# Minibinder recognition of a DUF4326 domain

The target is a DUF4326 domain-containing protein from Micromonospora.

Target sequence: MTRRIQRRRTPGWRMPAGAVYVGRPTRYGNPYPATTPTAAGRAAAVEQYRQWLTGRPDLIAAARRDLAGRDLACWCPPDQPCHADVLLTVANQPARTTVDIDPAMVDPADTADYGHRLHEAAHGIDCDCRPQIHRQFTRYAEALLCWLATDGRLTNPNRAA

Starting binder: SYSLEEMFSKFSTKQLKIFARFINDEFEDNSAGLSENSKEYKILKAHREALLKAIKKVIKAQQ

This is the structural model for those sequences.
């Protein structure tokens, strides 16, 4: 379960492990300042951010690759509207797929191995090893292995003894 | 050790058509906003092309 975290300047505070700062000047920062220092003013700035983000598929794709499953930090107090809430939603949206995947039907180790072999077959001998590419081929493998498992044909011919 | 065609030959034409759509959807999501000249875009495009080419060849062989 991911959540928004307030980054603080107090002595002794440090970023929790796995959290990512998403305020300015990062690429995820809200370019729209709140016009008033109220919750209504902050909410208006957040709505401008949400609308702006719909025109930025590059940032949406980056958020899905880099922010999914991670807690997001900004300076905003937790009781105030913040653009990080928009990013939490966007980064963790399900893929636009109709493939019926049940990950409980397959062993994650088999999925990772099959995904690696798919990547080698598609890319060639030198894996890029970028986490987002690896995750993508794992998702392909999940779909294929779930079909084999559903059909009662789960034998991964690429799995080494 | 297996080619893409060998790996995809285990699936029905119906499954492969659904999987091709899944590949295209994931490409659109992951390539959104990338410059067509970027290394990242070119890698994603090359993977998509290789996967779809193998799928099309297997589907033709099953007809």
């Amino acid at each position: 379960m991911t959540r928004r975290i307030q980054r603080r300047r107090t002595p002794g505070w440090r970023m929790p492990a796995g959290a990512v700062y998403v305020g300015r000047p990062t690429r995820y920062g809200n370019p729209y300042p709140a016009t008033t220092p109220t919750a209504a003013g902050r909410a208006a700035a957040v709505e401008q951010y949400r609308q702006w983000l719909t025109g930025r598929p590059d940032l949406i794709a980056a958020a899905r690759r880099d922010l999914a499953g991670r807690d997001l930090a900004c300076w905003c107090p937790p009781d105030q509207p913040c653009h990080a809430d928009v990013l939490l939603t966007v980064a963790n949206q399900p893929a636009r797929t109709t493939v019926d995947i049940d990950p409980a039907m397959v062993d994650p180790a088999d999925t990772a191995d099959y995904g690696h072999r798919l990547h080698e077959a598609a890319h060639g001998i030198d894996c890029d090893c970028r986490p987002q590419i690896h995750r993508q081929f794992t998702r392909y493998a999940e779909a294929l292995l779930c079909w084999l498992a559903t059909d009662g044909r789960l034998t991964n011919p690429n799995r080494a003894a | 050790s297996y080619s893409l065609e060998e790996m995809f030959s285990k699936f029905s034409t119906k499954q492969l058509k659904i999987f091709a759509r899944f590949i295209n959807d994931e490409f659109e999501d992951n390539s959104a906003g990338l410059s067509e000249n970027s290394k990242e875009y070119k890698i994603l495009k090359a993977h998509r092309e290789a996967l779809l080419k193998a799928i099309k060849k297997v589907i033709k062989a099953q007809q």

Every structure and binding effect described here is predicted by computation, not measured.

## Design 1

Editing binder lysine 10 to arginine and glutamate 40 to glutamine leaves predicted affinity about level, so the starting binder remains the reference for comparison. Arg10 adds contact with target Leu148 and hydrogen bonds to the Arg153 and Thr155 backbones. Gln40 trades a salt bridge with target Arg130 for a hydrogen bond to Gln132. Gains and losses may cancel.

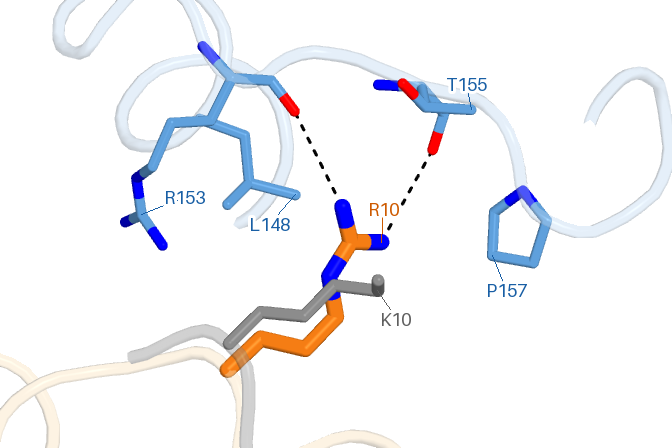
Lysine 10 (gray) to arginine (orange), with target Leu148, Arg153 and Thr155 in blue. Only one of the repeated predictions is pictured each time, with dashes for its possible hydrogen bonds; only those that persist from model to model count as bonds in the text.

## Design 2

Changing asparagine 30 to phenylalanine is expected to enhance affinity, giving a new reference. Asn30, in the binder's second helix, only grazes target Gln136. The ring rests against target Gln132, Gln136 and Arg139, plausibly covering the nonpolar stems of these polar side chains.

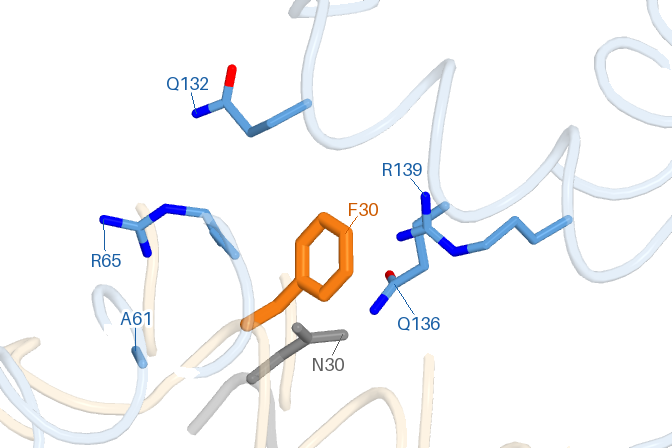
Asparagine 30 to phenylalanine, with target Gln132, Gln136 and Arg139.

## Design 3

With phenylalanine 11 to proline and aspartate 25 to asparagine, the design comes out far behind in the prediction. Binder positions 11 and 15 both lose contact with target Trp147, and position 25 loses its hydrogen bonds to target Thr97. Proline may constrain the loop after the first helix unfavorably, but neither edit is tested alone.

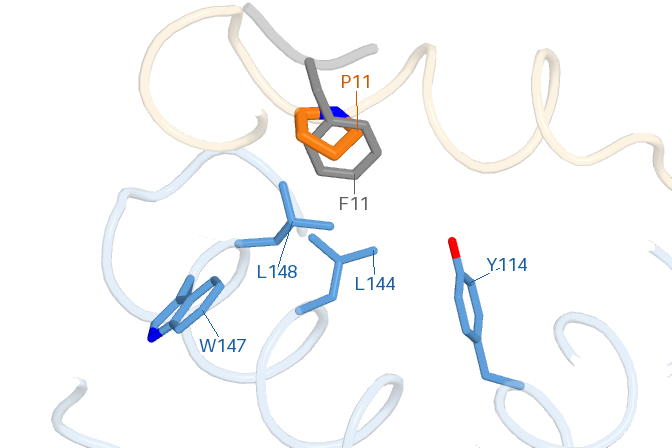
Phenylalanine 11 to proline, with target Leu144, Trp147 and Leu148.

## Design 4

The loop edit alanine 32 to valine is expected to reduce affinity. Alanine lies against target Pro57, whereas valine finds no steady partner, perhaps because its branched side chain fits less easily.

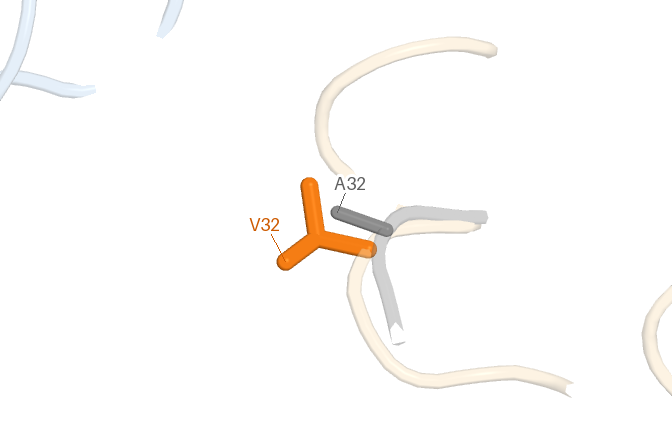
Alanine 32 to valine, with the old binder overlaid on the new pose.

## Design 5

Together, methionine 7 to tyrosine, phenylalanine 22 to tryptophan and histidine 47 to glutamine sharply reduce predicted affinity. Tyr7 retains target Tyr114, Arg117 and Leu118, Trp22 adds target Thr97 and Ala143, and Gln47 gains a hydrogen bond to target His119. These contacts do not explain the decline.

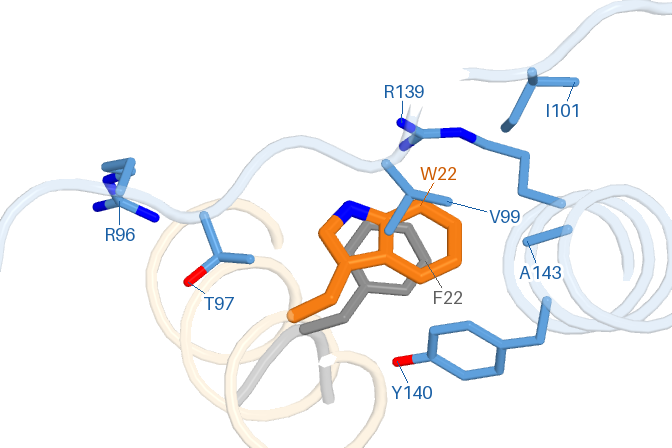
Phenylalanine 22 to tryptophan, with target Thr97, Val99, Tyr140 and Ala143.

## Design 6

Leucine 4 to lysine, aspartate 25 to histidine and aspartate 29 to asparagine put this design far behind in the prediction, with no reliable binding arrangement. In the reference, Leu4 covers target Ala121 and Ala122, Asp25 hydrogen-bonds to target Thr97, and Asp29 pairs with target Arg64 and Arg96. Adding charge at a nonpolar patch and removing acids beside arginines could both be costly.

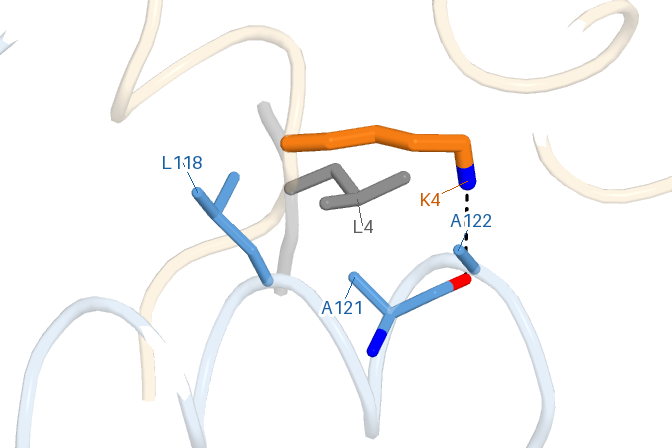
Leucine 4 to lysine, with target Leu118, Ala121 and Ala122.

## Design 7

Editing phenylalanine 19 to glutamine and glutamate 26 to tyrosine is expected to reduce affinity greatly, and the binder's placement becomes uncertain. Both sit in the second helix, where Phe19 meets target Tyr140, Leu144 and Trp147, and Glu26 forms a salt bridge with target Arg139. The edits probably sacrifice both hydrophobic burial and charge pairing.

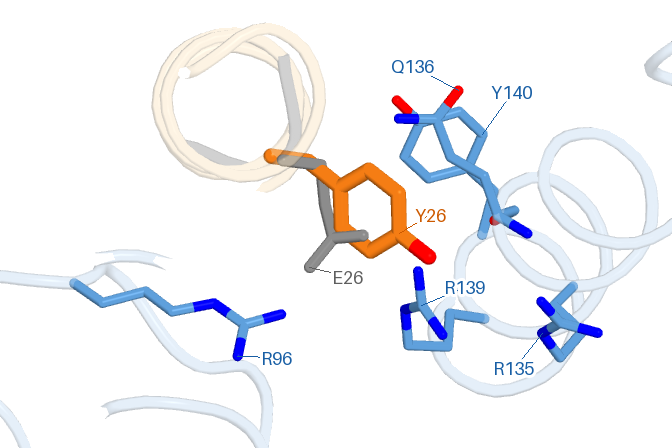
Glutamate 26 to tyrosine, overlaid on the earlier pose, with target Arg96, Arg139 and Tyr140.

## Design 8

Combining phenylalanine 11 to histidine with isoleucine 43 to valine comes out ahead in the prediction, and both edits join Phe30 in the reference. His11 keeps target Leu144 and Leu148 but releases Trp147, suggesting that this contact is dispensable. Position 43, in the third helix, remains peripheral. Elsewhere, the binder's Ala32 backbone gains a hydrogen bond to target Arg65 while Asp25 loses one to the target's Thr97 backbone, leaving the source of the gain unclear.

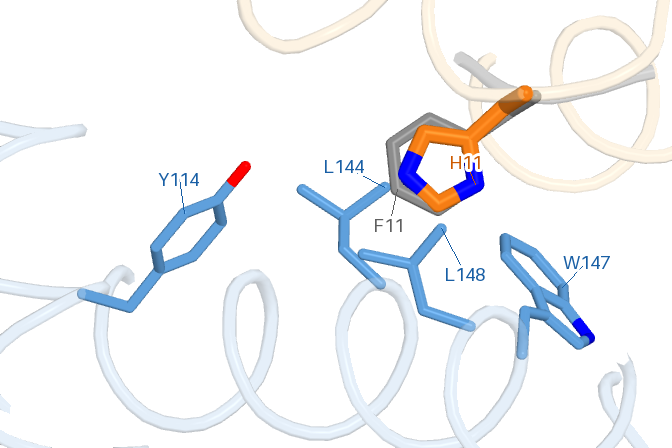
Phenylalanine 11 to histidine, with target Leu144, Trp147 and Leu148.

## Design 9

The single edit phenylalanine 19 to leucine brings a large drop in predicted affinity. The smaller side chain keeps target Tyr140 but loses Leu144 and Trp147. The binder also shifts, giving up contacts with target Gln136 and Arg65. In this sequence, the ring appears to help seat the helix.

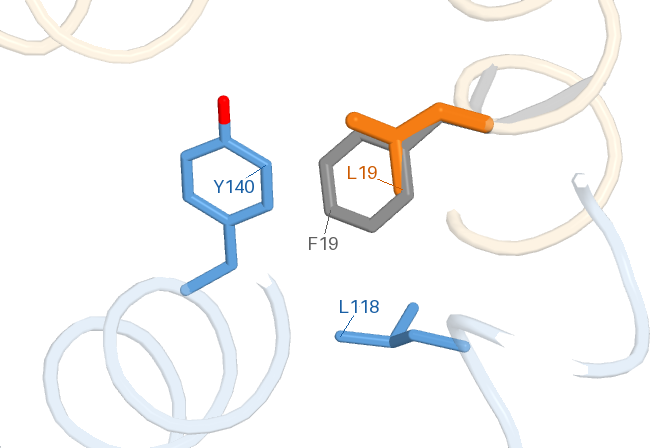
Phenylalanine 19 to leucine, with the old binder overlaid on the new pose beside target Leu118 and Tyr140.

## Design 10

Changing methionine 7 to leucine, phenylalanine 19 to alanine and arginine 21 to lysine is expected to reduce affinity severely. No dependable complex emerges. Binder Arg21 has no steady partner in the reference, so likelier causes are lost bulk against target Tyr140, Leu144 and Trp147, or an altered fit at position 7.

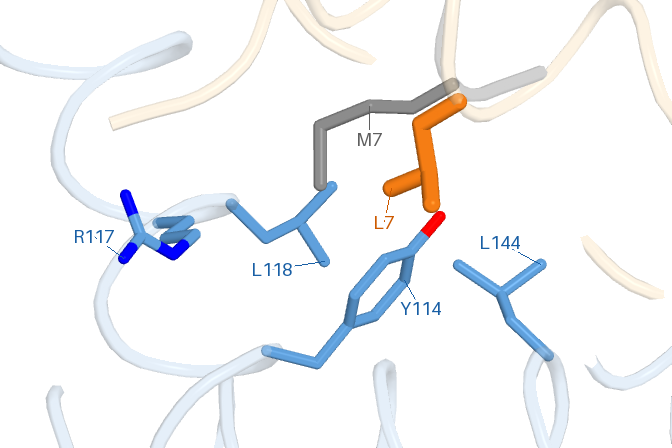
Methionine 7 to leucine, overlaid on the earlier pose, with target Tyr114, Arg117 and Leu118.

## Design 11

Leucine 51 to serine falls far behind in the prediction, leaving the binding mode unresolved. Leu51 reaches from the third helix to target Ala122, Phe137 and Tyr140. Small, polar serine presumably cannot fill this hydrophobic site.

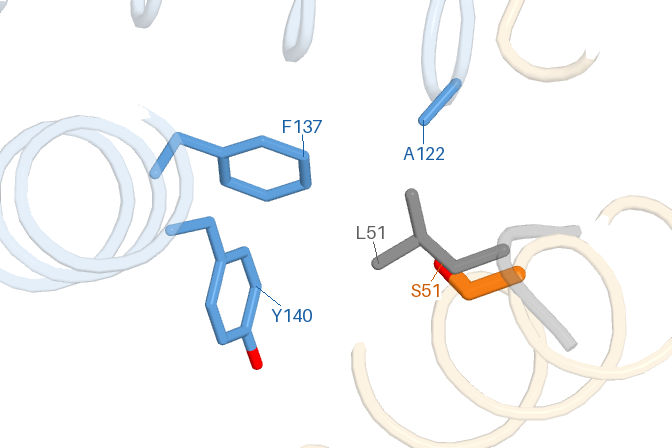
Leucine 51 to serine, overlaid on the earlier pose, with target Ala122, Phe137 and Tyr140.

## Design 12

Phenylalanine 19 to leucine, phenylalanine 30 to glycine and histidine 47 to glutamine are together expected to reduce affinity. Here Leu19 retains target Tyr140, Leu144 and Trp147. Gly30 gives up target Arg64 and Gln132, and Gln47 hydrogen-bonds to target His119 instead of His123. No single edit can be assigned the loss.

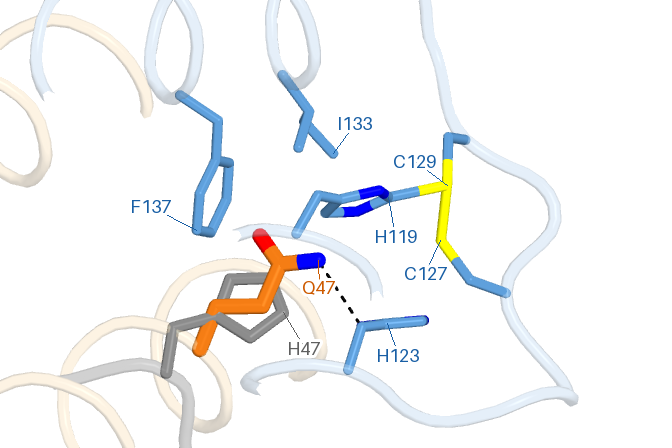
Histidine 47 to glutamine, with target His119, His123 and Phe137.

## Design 13

With histidine 11 to asparagine, phenylalanine 19 to leucine and phenylalanine 30 to glycine, the design comes out ahead in the prediction and becomes the reference. Asn11 stays against target Leu144 and Leu148 and adds a hydrogen bond to the Leu144 backbone. Leu19 preserves the ring's partners, and binder Asp25 regains its bond to the target's Thr97 backbone.

This design differs from design 12 only in having Asn11 and His47, so one or both account for its predicted advantage over that design. Set beside design 9, it also suggests that leucine's fit at position 19 depends on the surrounding sequence.

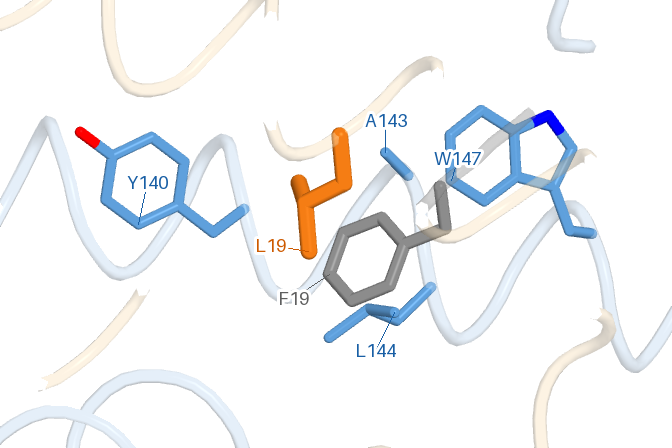
Phenylalanine 19 to leucine, with target Tyr140, Leu144 and Trp147.

## Design 14

Editing phenylalanine 22 to tyrosine, glutamate 26 to tyrosine and valine 43 to isoleucine greatly reduces expected affinity, and the binder cannot be placed reliably. In the reference, Phe22 lies against target Val99, Arg139 and Tyr140, Glu26 pairs with target Arg96 and Arg139, and Val43 only skims the surface. Losing the salt bridges is a plausible cause, though the added hydroxyl at position 22 may contribute.

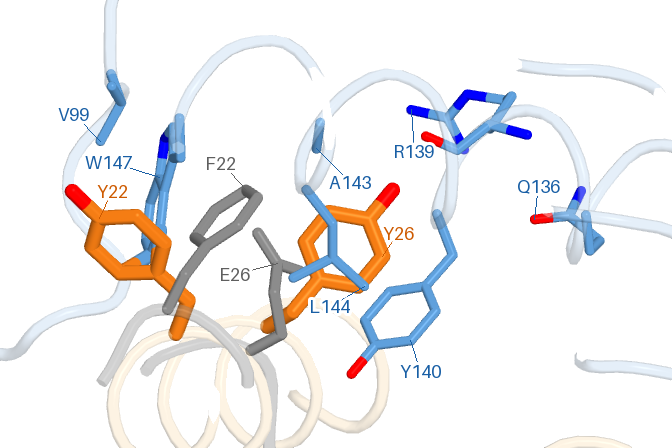
Glutamate 26 to tyrosine and phenylalanine 22 to tyrosine, with target Val99, Arg139 and Tyr140.

## Design 15

Glutamate 26 to isoleucine with alanine 32 to lysine comes out far behind in the prediction, without a well-defined complex. Binder Ala32 has no stable contact to lose, whereas isoleucine cannot replace the salt bridges to target Arg96 and Arg139. Lysine might also be repelled by this arginine-rich surface.

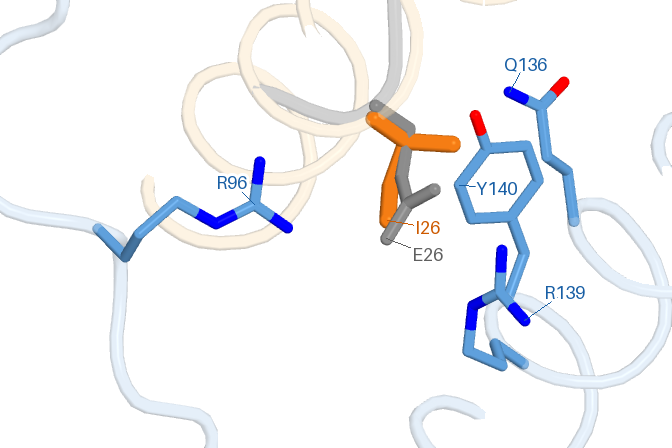
Glutamate 26 to isoleucine, overlaid on the earlier pose, with target Arg96, Gln136 and Arg139.

## Design 16

Changing lysine 10 to tryptophan, phenylalanine 22 to glutamine and glutamate 26 to leucine is expected to reduce affinity sharply, and the binding geometry is uncertain. The edits add bulk beside target Leu148, remove the ring against target Val99 and Tyr140, and eliminate the acid between two target arginines. Any of these could contribute.

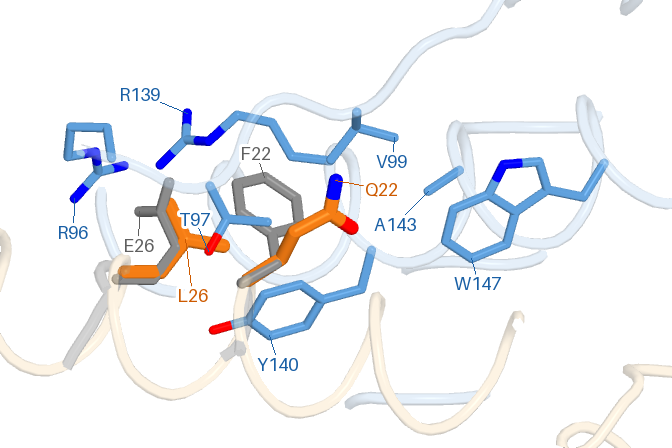
Glutamate 26 to leucine and phenylalanine 22 to glutamine, overlaid on the earlier pose, with target Arg96, Val99, Arg139 and Tyr140.

## What the target asks of a binder

Design 13 is the best overall, far ahead of the start in the prediction and with a confidently modelled interface. Its net edits are phenylalanine 11 to asparagine, phenylalanine 19 to leucine, asparagine 30 to glycine and isoleucine 43 to valine.

Final binder: SYSLEEMFSKNSTKQLKILARFINDEFEDGSAGLSENSKEYKVLKAHREALLKAIKKVIKAQQ

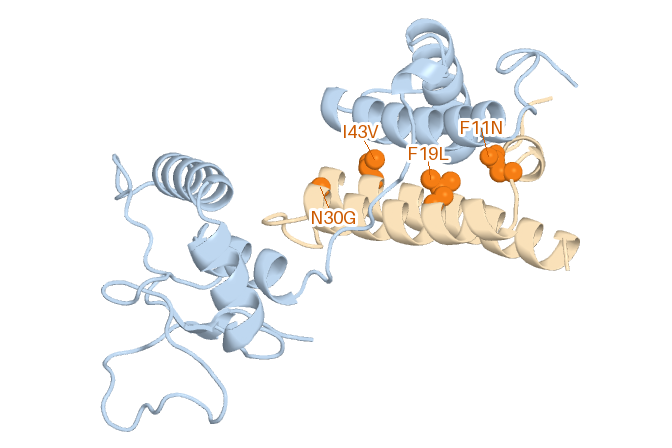
The final complex, with the target pale blue, the binder pale orange and side chains that differ from the start as orange spheres.

The predictions favor a hydrophobic center, with binder Leu19, Phe22, Ile23 and Leu51 gathered around target Tyr140, while binder Leu4, Met7 and Phe8 cover target Leu118. Beside it they favor acids at binder positions 25, 26 and 29, facing target Arg96 and, for Glu26, also Arg139. Every design replacing Glu26 falls far behind, although each carries other edits too. Hydrogen-bonding side chains appear to suit binder positions 11 and 47, where asparagine reaches the target's Leu144 backbone and histidine meets target His123. Position 30 accepts phenylalanine or, with suitable accompanying edits, glycine.

The predictions argue against serine at binder position 51 and valine at 32 and, less directly, against proline at 11, removal of the acids, or small or polar residues in the hydrophobic center. Position 19 appears to need a sizeable nonpolar side chain, and even the modest change from phenylalanine to leucine is favored only in combination with other edits.